# A helical minibinder at a mixed surface of a DUF86 protein

A surface that sets greasy side chains among charged ones poses a double problem. Its partner has to shield the hydrocarbon from water while replacing the hydrogen bonds of any polar group it covers. The target here, a DUF86 domain-containing protein from Chloroflexota, presented such a site, largely on helices. The candidate partner was a 67-residue helical minibinder.

Target sequence: MPHNEQAQSYLWDMREAAREITGFMRGIKFHEFEKNKMLRSAVERQLLIIGEAAVHISPQYRNQRPEIAWINLIGFRNVLAHEYGETLLNRVWLAATVSVPELLAGLLKLLPDDEK

Starting binder sequence: MTEAERLIKDAKFILGIFKRQVEKNKNPSPVLEALKSVFKQMKKAGISDAEVQEFKNEVVRIIRENQ

Predicted structure:
Amino acid sequence: MPHNEQAQSYLWDMREAAREITGFMRGIKFHEFEKNKMLRSAVERQLLIIGEAAVHISPQYRNQRPEIAWINLIGFRNVLAHEYGETLLNRVWLAATVSVPELLAGLLKLLPDDEK
Amino acid sequence: MTEAERLIKDAKFILGIFKRQVEKNKNPSPVLEALKSVFKQMKKAGISDAEVQEFKNEVVRIIRENQ
Repeated sequence: MPHNEQAQSYLWDMREAAREITGFMRGIKFHEFEKNKMLRSAVERQLLIIGEAAVHISPQYRNQRPEIAWINLIGFRNVLAHEYGETLLNRVWLAATVSVPELLAGLLKLLPDDEK
Repeated sequence: MTEAERLIKDAKFILGIFKRQVEKNKNPSPVLEALKSVFKQMKKAGISDAEVQEFKNEVVRIIRENQ
């Protein structure tokens, strides 16, 4: 199958996971995030889904879309595996509040309109 | 790596993100919350008030340079 068709399935997975994170984080302040391990675990799982999907998108496709921070998304699994405490808390917070909104905006430009 | 060394590394990393958000005219408030958290932990870890203040001074400088 063409690379673009395969990429669209993984891009779809990334967008849905980004939408989940956006929903989880709606109205959430830092102190609430700091105290809510269930929320953090849910966000972490969605970040893992994004990274795994990004790994499966071809390097050729990724190089054509530099507005998406592919290396950071793919590398976040390593952050989740090796970081702990306040370092991990801050990394997940920044991914959820800075990186994911930027990713979602980029994915909405790449994917077919799904509002129907 | 010691806890203090890790926290300094974290502060530098987050400050870089803060600078990019401000330079791109994006909302830096989520990044500031992470910075405040790291500064608090730096003090608990025994990092000097002067070294923490150097990071706080850089935050102010970035804001002033982008007004």

All structures and binding outcomes described here were computed, and none was tested by experiment.

In the starting model, helix 1 of the binder ran along the target's Glu83, Tyr84, Thr87, Asn90, Arg91 and Leu94. Helix 2 lay against the target's Phe30, Glu86, Asn90, Trp93, Leu94 and Thr97, while the binder's loop residue Lys26 formed a salt bridge with the target's Glu102. Each variant carried one or more swaps in the binder and was compared with the incumbent, the best design up to that point.

## The contact faces of helices 1 and 2

The variant carrying p.Arg6Met, p.Ile14Trp and p.Glu33Lys was predicted to associate with the target far less readily than the starting design. In the binder, Arg6 had paired with the target's Glu83 and hydrogen-bonded to its Tyr84, Ile14 had rested on its Asn90 and Leu94, and Glu33 had leaned on its Phe30. The variant could not be placed reliably on the target. A lost positive charge, a bulky indole and a charge reversal were all plausible causes, and they could not be separated.

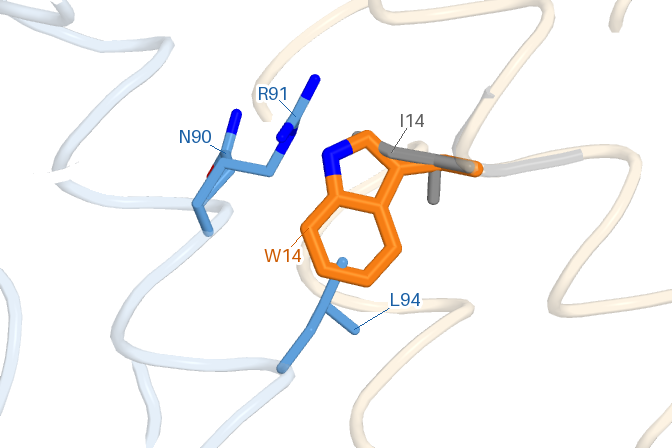
The p.Ile14Trp swap, laid onto the earlier design's pose near the target's Asn90, Arg91 and Leu94, with the old side chain in gray, the new one in orange and target residues in blue. These views use one predicted model apiece and draw its polar contacts as dashes; the text follows the consensus of the predictions, so the two can differ.

After p.Pro30Phe, p.Glu33Val and p.Val38Ile, all in helix 2, the binder was expected to bind much more loosely. Like the proline, the new phenylalanine lay against the target's Trp93 and Thr97 and hydrogen-bonded to Trp93 through its backbone. Val33 touched the target's Phe30 and Trp93, and Ile38 only grazed its Asn90, as valine had. The binder's Gln21 even gained a hydrogen bond to the target's Glu102. These contacts did not account for the decline, and the starting design stayed in place.

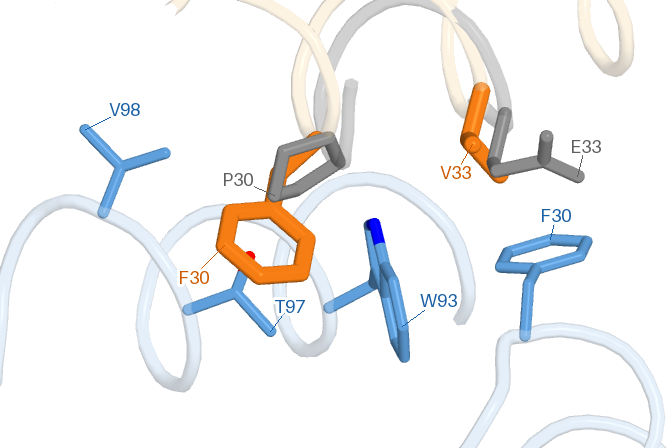
The p.Pro30Phe and p.Glu33Val swaps with the target's Phe30, Trp93, Thr97 and Val98.

The p.Phe13Tyr swap in helix 1 could be thought of as neutral for predicted binding. The binder's phenylalanine had lain against the target's Arg91, and tyrosine kept that contact while adding a hydrogen bond to the same residue. An exposed hydroxyl is already well served by water, so a new partner may have brought little net gain. The swap was not retained at this stage.

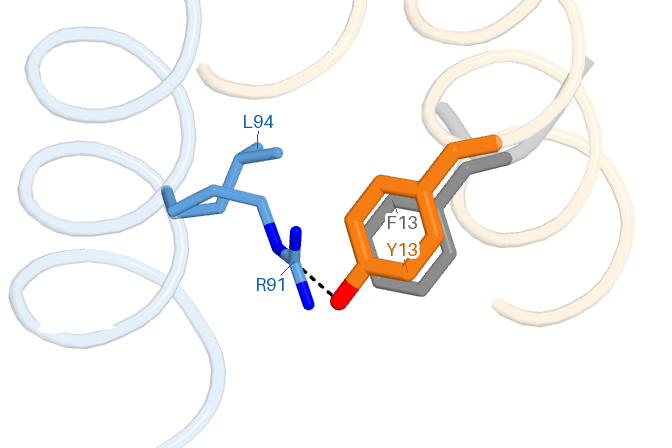
The p.Phe13Tyr swap beside the target's Arg91 and Leu94.

## Helix 2 and the target's aromatic rings

It seemed from the models that the p.Ala34Leu variant bound more strongly than the incumbent. The binder's alanine, midway along the helix 2 contact face, had reached only the target's Asn90 and Leu94. Leucine kept these and extended to the target's Phe30 and Trp93, probably filling nonpolar space that a methyl group had left open.

Other contacts shifted too. The binder's Arg6 gained a salt bridge to the target's Glu86, Ile17 settled on the target's Leu94, and Glu33 hydrogen-bonded to the backbone of the target's Phe30. Meanwhile the binder's Asp10 lost its hydrogen bond to the target's Thr87, and Ile14 eased away from Leu94. This variant became the incumbent.

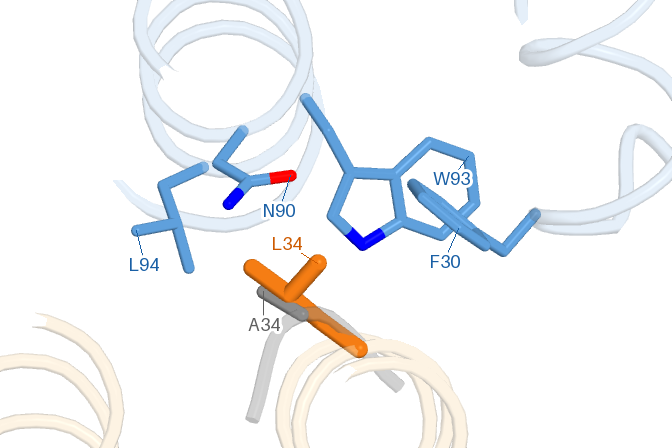
The p.Ala34Leu swap among the target's Phe30, Asn90, Trp93 and Leu94.

As a result of p.Val38Ala, predicted affinity decreased. The binder's valine, a turn further along helix 2, had only brushed the target's Asn90, and alanine made no lasting contact with the target. Even a marginal side chain may have helped to cover the edge of the interface or to support its neighbours. Valine was kept.

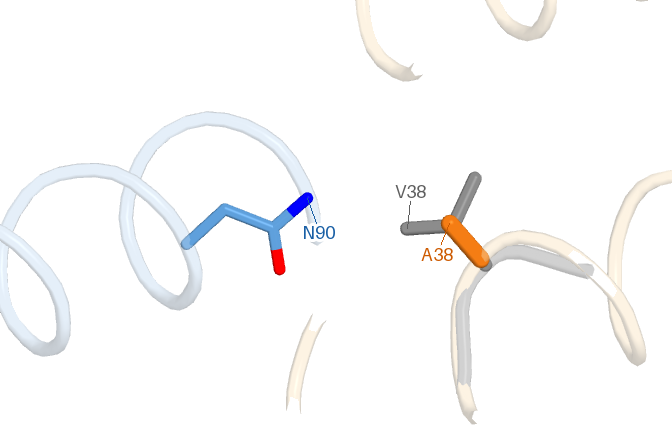
The p.Val38Ala swap near the target's Asn90.

The variant combining p.Arg6Pro, p.Leu34Met and p.Ser37Pro was computed to associate far less readily than the incumbent. No dependable binding arrangement emerged to replace the old one, in which Arg6 had paired with the target's Glu86, Leu34 had filled the nonpolar patch and Ser37 had rested on the target's Phe30. Proline lacks the amide hydrogen needed within a helix, so introducing it into both contact helices may have distorted them. The methionine could not be judged separately.

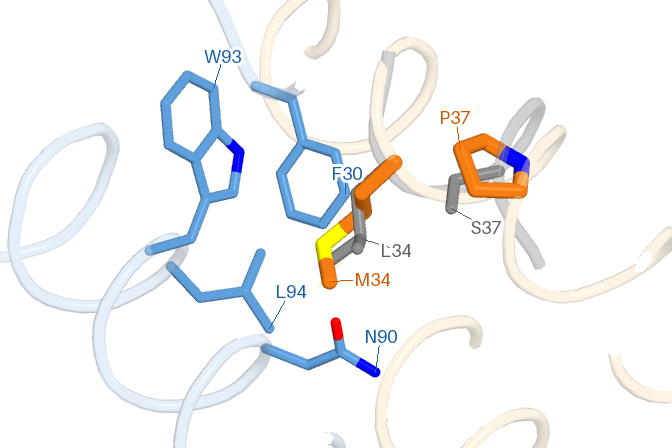
The p.Leu34Met and p.Ser37Pro swaps with the target's Phe30, Asn90, Trp93 and Leu94.

After p.Pro30Glu, the binder was predicted to bind far more loosely. Its proline, near the start of helix 2, had fitted against the target's Trp93 and Thr97, with a backbone hydrogen bond to Trp93. With glutamate there, the modelled position of the binder became uncertain. Proline is well tolerated in the first turn of a helix, and its compact, rigid ring probably suited the neighbouring indole better than a flexible, charged chain did.

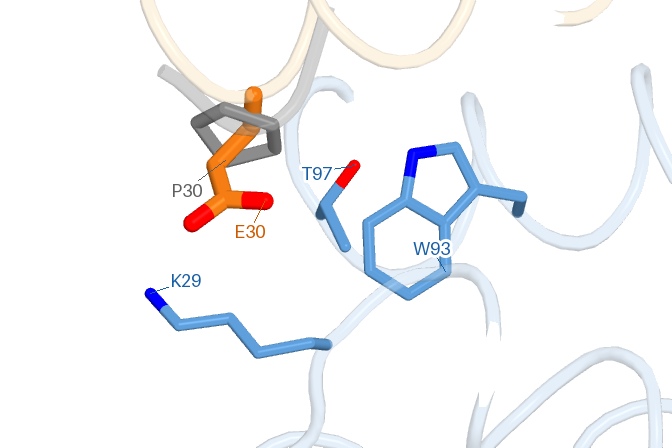
The p.Pro30Glu swap near the target's Lys29, Trp93 and Thr97.

The p.Glu33Asp swap amounted to a neutral change in modelled binding. The binder's glutamate had formed a salt bridge with the target's Lys29, touched its Phe30 and hydrogen-bonded to the Phe30 backbone. The shorter aspartate gave up the salt bridge but preserved the contacts with Phe30, which suggested that the ion pair contributed little. The incumbent kept its glutamate.

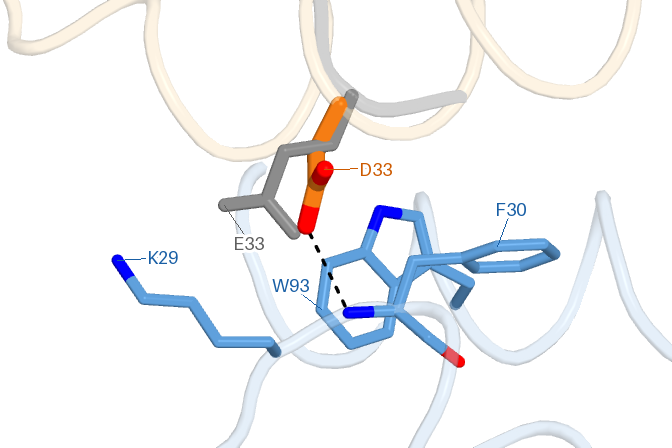
The p.Glu33Asp swap beside the target's Lys29, Phe30 and Trp93.

## From the acidic edge to the nonpolar centre

The p.Glu3Arg variant appeared, in the prediction, to bind more strongly than the incumbent. Glutamate at the start of the binder's helix 1 had made no persistent contact with the target, whereas arginine formed a salt bridge with the target's Glu86. The binder's Asp10 also recovered its hydrogen bond to the target's Thr87. A long, positive side chain presumably suited this acidic edge better than another negative charge. The variant took over as incumbent, carrying Arg3 and Leu34.

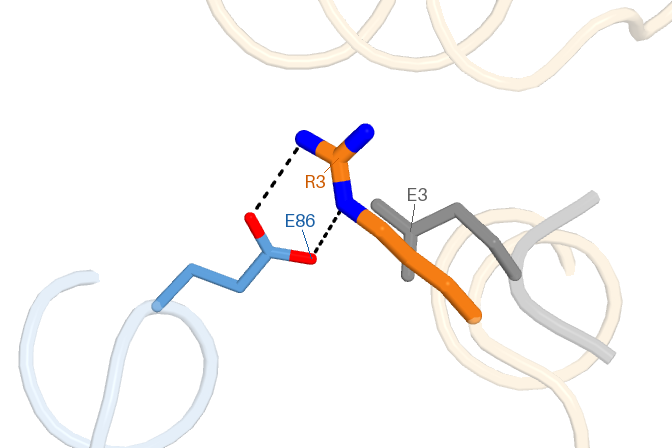
The p.Glu3Arg swap beside the target's Glu86.

As a result of p.Pro30Ala, p.Glu33Asp and p.Ser37Leu together, computed affinity fell steeply. The binder's Ala30 lost the proline's hold on the target's Trp93 and Thr97, and Asp33 no longer engaged the target's Phe30. Leu37 touched that ring, as serine had, but Leu34 lost it.

In the binder's helix 1, Arg6, Leu7 and Asp10 came to rest on the target's Tyr84, Glu86 and Thr87 respectively, while Asp10 lost its hydrogen bond and Ile17 left the target's Val98. The binder seemed to have shifted on the site. Since aspartate alone had been tolerated earlier, suspicion fell on the other swaps or on the combination.

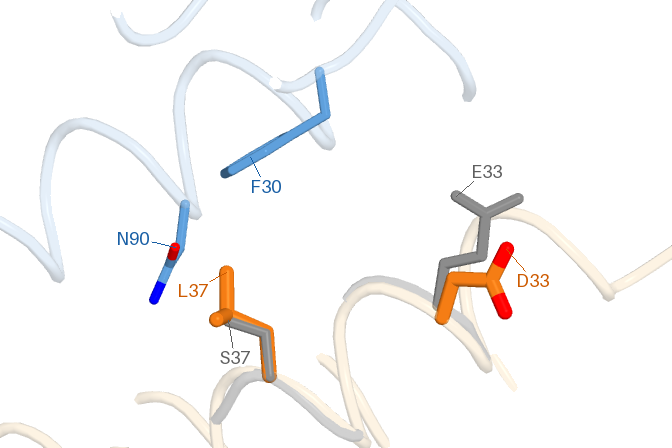
The p.Ser37Leu and p.Glu33Asp swaps near the target's Phe30 and Asn90, with the old binder laid onto the new pose.

The p.Val31Ile swap in helix 2 was best regarded as neutral for predicted binding. The binder's valine had rested on the target's Leu94, and isoleucine reached Val98 as well. However, the binder's Ile17 lost its own contact with Val98, so one side chain may simply have taken over from another. Asp10 also moved against the target's Thr87. The swap was not adopted.

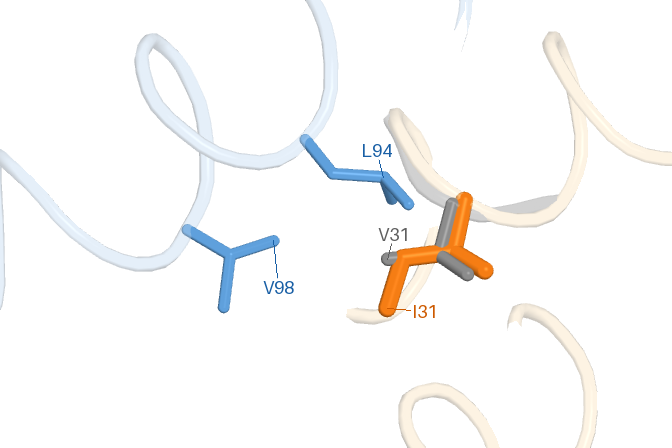
The p.Val31Ile swap with the target's Leu94 and Val98.

It seemed that the variant with p.Leu7Asn, p.Val31Phe and p.Glu33Asp bound much less strongly in the model than the incumbent. The binder's Asn7 skimmed the target's Glu86, as leucine had, and Phe31 still met the target's Leu94. Asp33 touched the target's Phe30 but lacked the hydrogen bond to its backbone.

Elsewhere, the binder's Pro30 lost its hydrogen bond to the target's Trp93, and Ile17 left the target's Val98. The binder's Arg6 and Asp10 lay against the target's Tyr84 and Thr87, with Asp10 switching its hydrogen bond from Thr87 to Asn90. The large ring at position 31 may have displaced its neighbours, although no variant tested it alone.

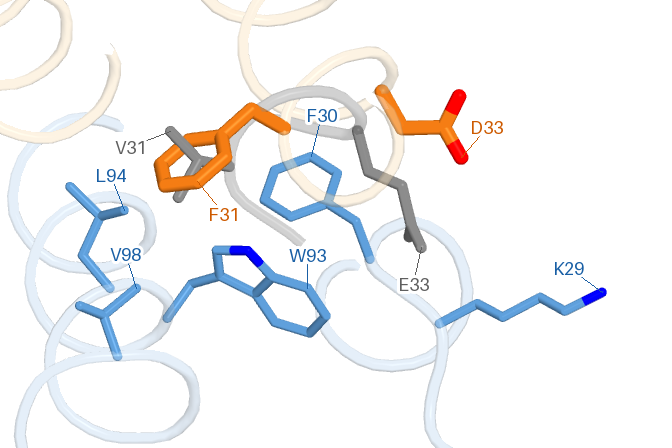
The p.Glu33Asp and p.Val31Phe swaps with the target's Lys29, Phe30, Trp93, Leu94 and Val98.

## The polar rim and the surrounding helices

The variant bearing p.Phe13Tyr, p.Lys24Arg and p.Val38Gln was predicted to associate more readily than the incumbent. The binder's Tyr13 kept the phenylalanine's contacts with the target's Arg91 and Leu94 and added a hydrogen bond to Arg91. Arg24, at the far end of helix 1, just reached the target's Glu102, where lysine had made no stable contact. Gln38 hydrogen-bonded to the target's Asn90, which valine had only brushed, and Asp10 settled against the target's Thr87.

Amides pair naturally with amides, and tyrosine alone had been neutral in an earlier background, so glutamine was a plausible contributor. The gain could nevertheless be assigned only to the set. All three swaps passed into the new incumbent.

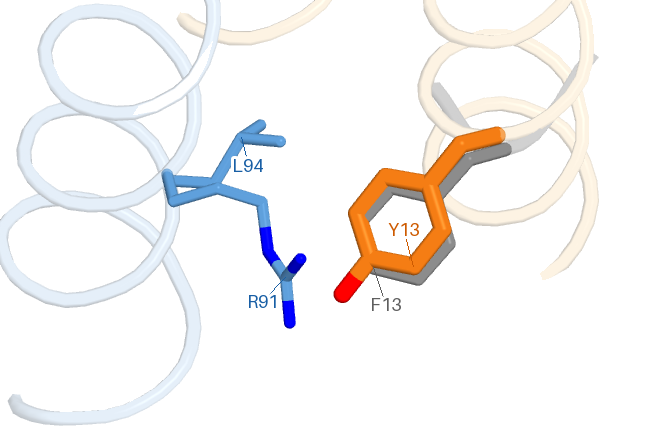
The p.Phe13Tyr swap with the target's Arg91 and Leu94.

After p.Asn57Asp, the binder was expected to bind much as before. The position lay in its helix 3, and neither side chain engaged the target, so the added charge probably had little to act upon. Asparagine remained.

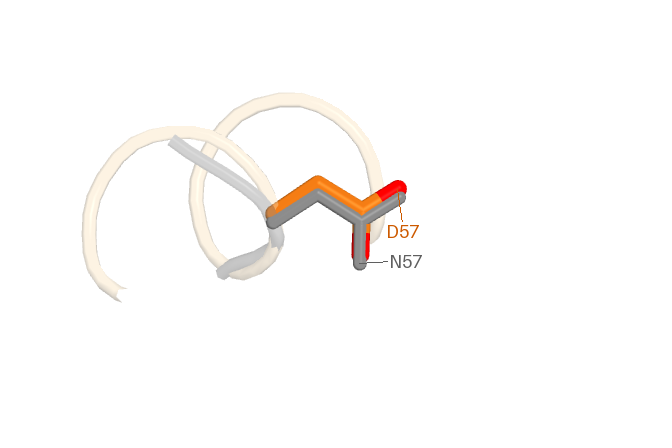
The p.Asn57Asp swap, with no target residue close enough to be drawn.

The p.Glu33Leu swap represented a large downgrade to predicted binding. The binder's glutamate had lain along the target's Lys29 and hydrogen-bonded to the backbone of its Phe30, while leucine made only glancing contact with Phe30. Together with the tolerance for aspartate, this suggested that the position called for a hydrogen-bond acceptor, despite the aromatic ring nearby. Glutamate was retained.

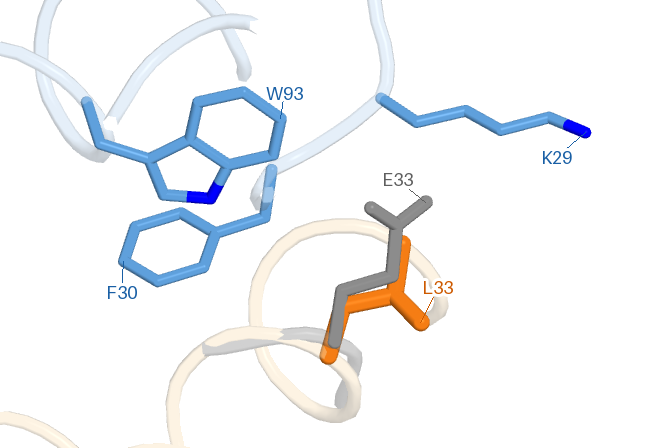
The p.Glu33Leu swap near the target's Lys29, Phe30 and Trp93.

The p.Ile17Val variant appeared in the model to bind about as strongly as the incumbent. Both side chains reached from the binder's helix 1 to the target's Leu94 and Val98, so the extra carbon of isoleucine seemed dispensable. The incumbent was unchanged.

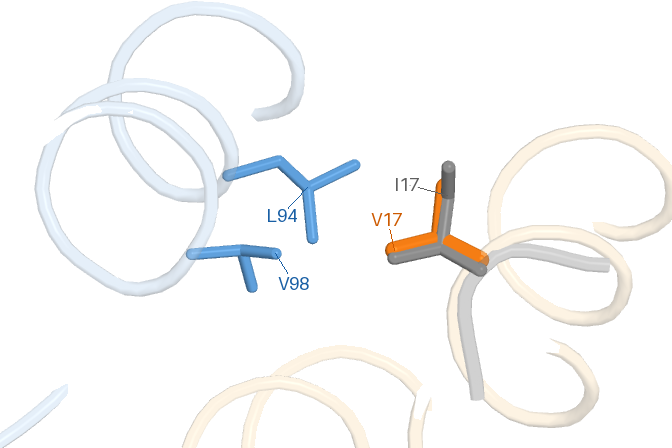
The p.Ile17Val swap against the target's Leu94 and Val98.

With p.Ser37Ala, predicted affinity held. The binder's alanine rested on the target's Phe30 just as serine had, implying that the hydroxyl added little in this background. The swap was not carried forward.

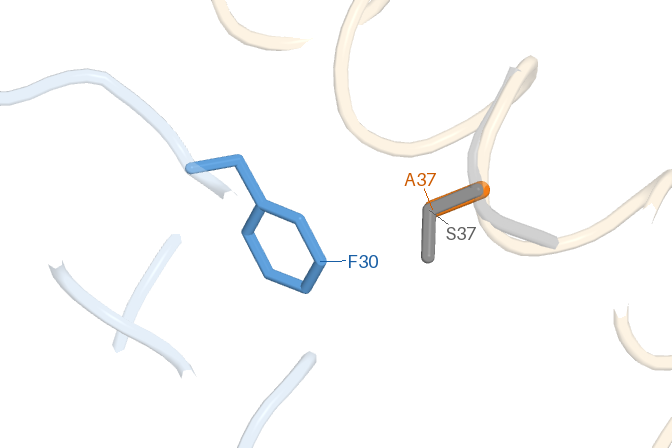
The p.Ser37Ala swap beside the target's Phe30.

The p.Ile14Met variant was computed to associate far less readily than the incumbent. The binder's isoleucine had only lightly touched the target's Asn90 and Leu94. Methionine pressed on Asn90, while the binder's Asp10 lost its close fit against the target's Thr87. These modest changes did not explain so large a loss, although the branched isoleucine may have supported the binder's own packing in a way that methionine could not. The variant was set aside.

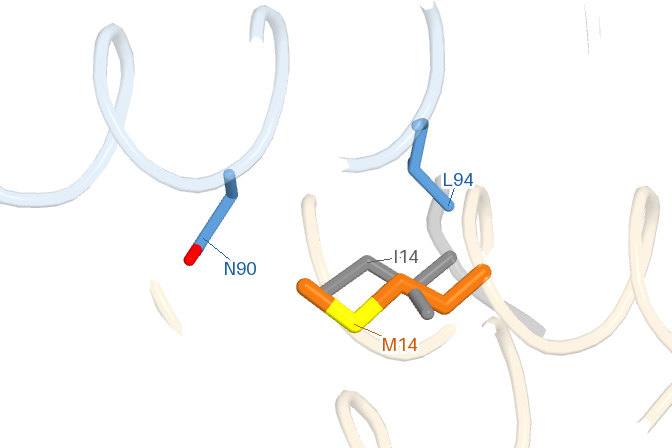
The p.Ile14Met swap near the target's Asn90 and Leu94.

## The assembled interface

The best design carried p.Glu3Arg, p.Phe13Tyr, p.Lys24Arg, p.Ala34Leu and p.Val38Gln. It was predicted to bind far better than the starting design, and its interface was modelled with confidence.

Final binder sequence: MTRAERLIKDAKYILGIFKRQVERNKNPSPVLELLKSQFKQMKKAGISDAEVQEFKNEVVRIIRENQ

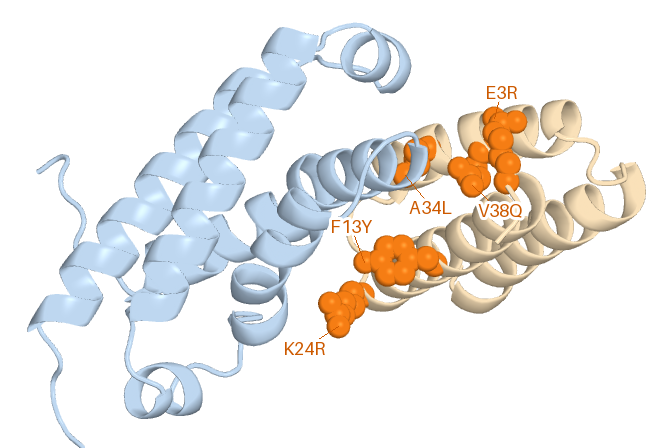
The whole final complex, with the target in pale blue, the binder in pale orange and the side chains that differ from the start as orange spheres.

The predictions favored a closely fitted nonpolar centre. Leucine at binder position 34 spanned the target's Phe30, Asn90, Trp93 and Leu94, and proline at position 30 met the target's Trp93 and Thr97. Valine or isoleucine served at binder positions 17 and 31 over the target's Leu94, with the binder's Ile17 and Gln21 covering the target's Val98. Position 14 was best left as isoleucine, and a small residue sufficed at position 37.

Around that centre, the models favored polar groups with specific partners: arginine at binder position 3 for the target's Glu86, and an acidic residue at position 33 for the backbone of the target's Phe30. The binder's Asp10 hydrogen-bonded to the target's Thr87. Tyrosine at binder position 13 and glutamine at 38 met the target's Arg91 and Asn90, though their benefit appeared only jointly with Arg24.

The clearest changes to avoid in the binder were glutamate at position 30, leucine at 33, methionine at 14 and, less severely, alanine at 38. New prolines within the contact helices and bulky aromatics at positions 14, 30 or 31 also accompanied large predicted losses, but only in combination with other swaps.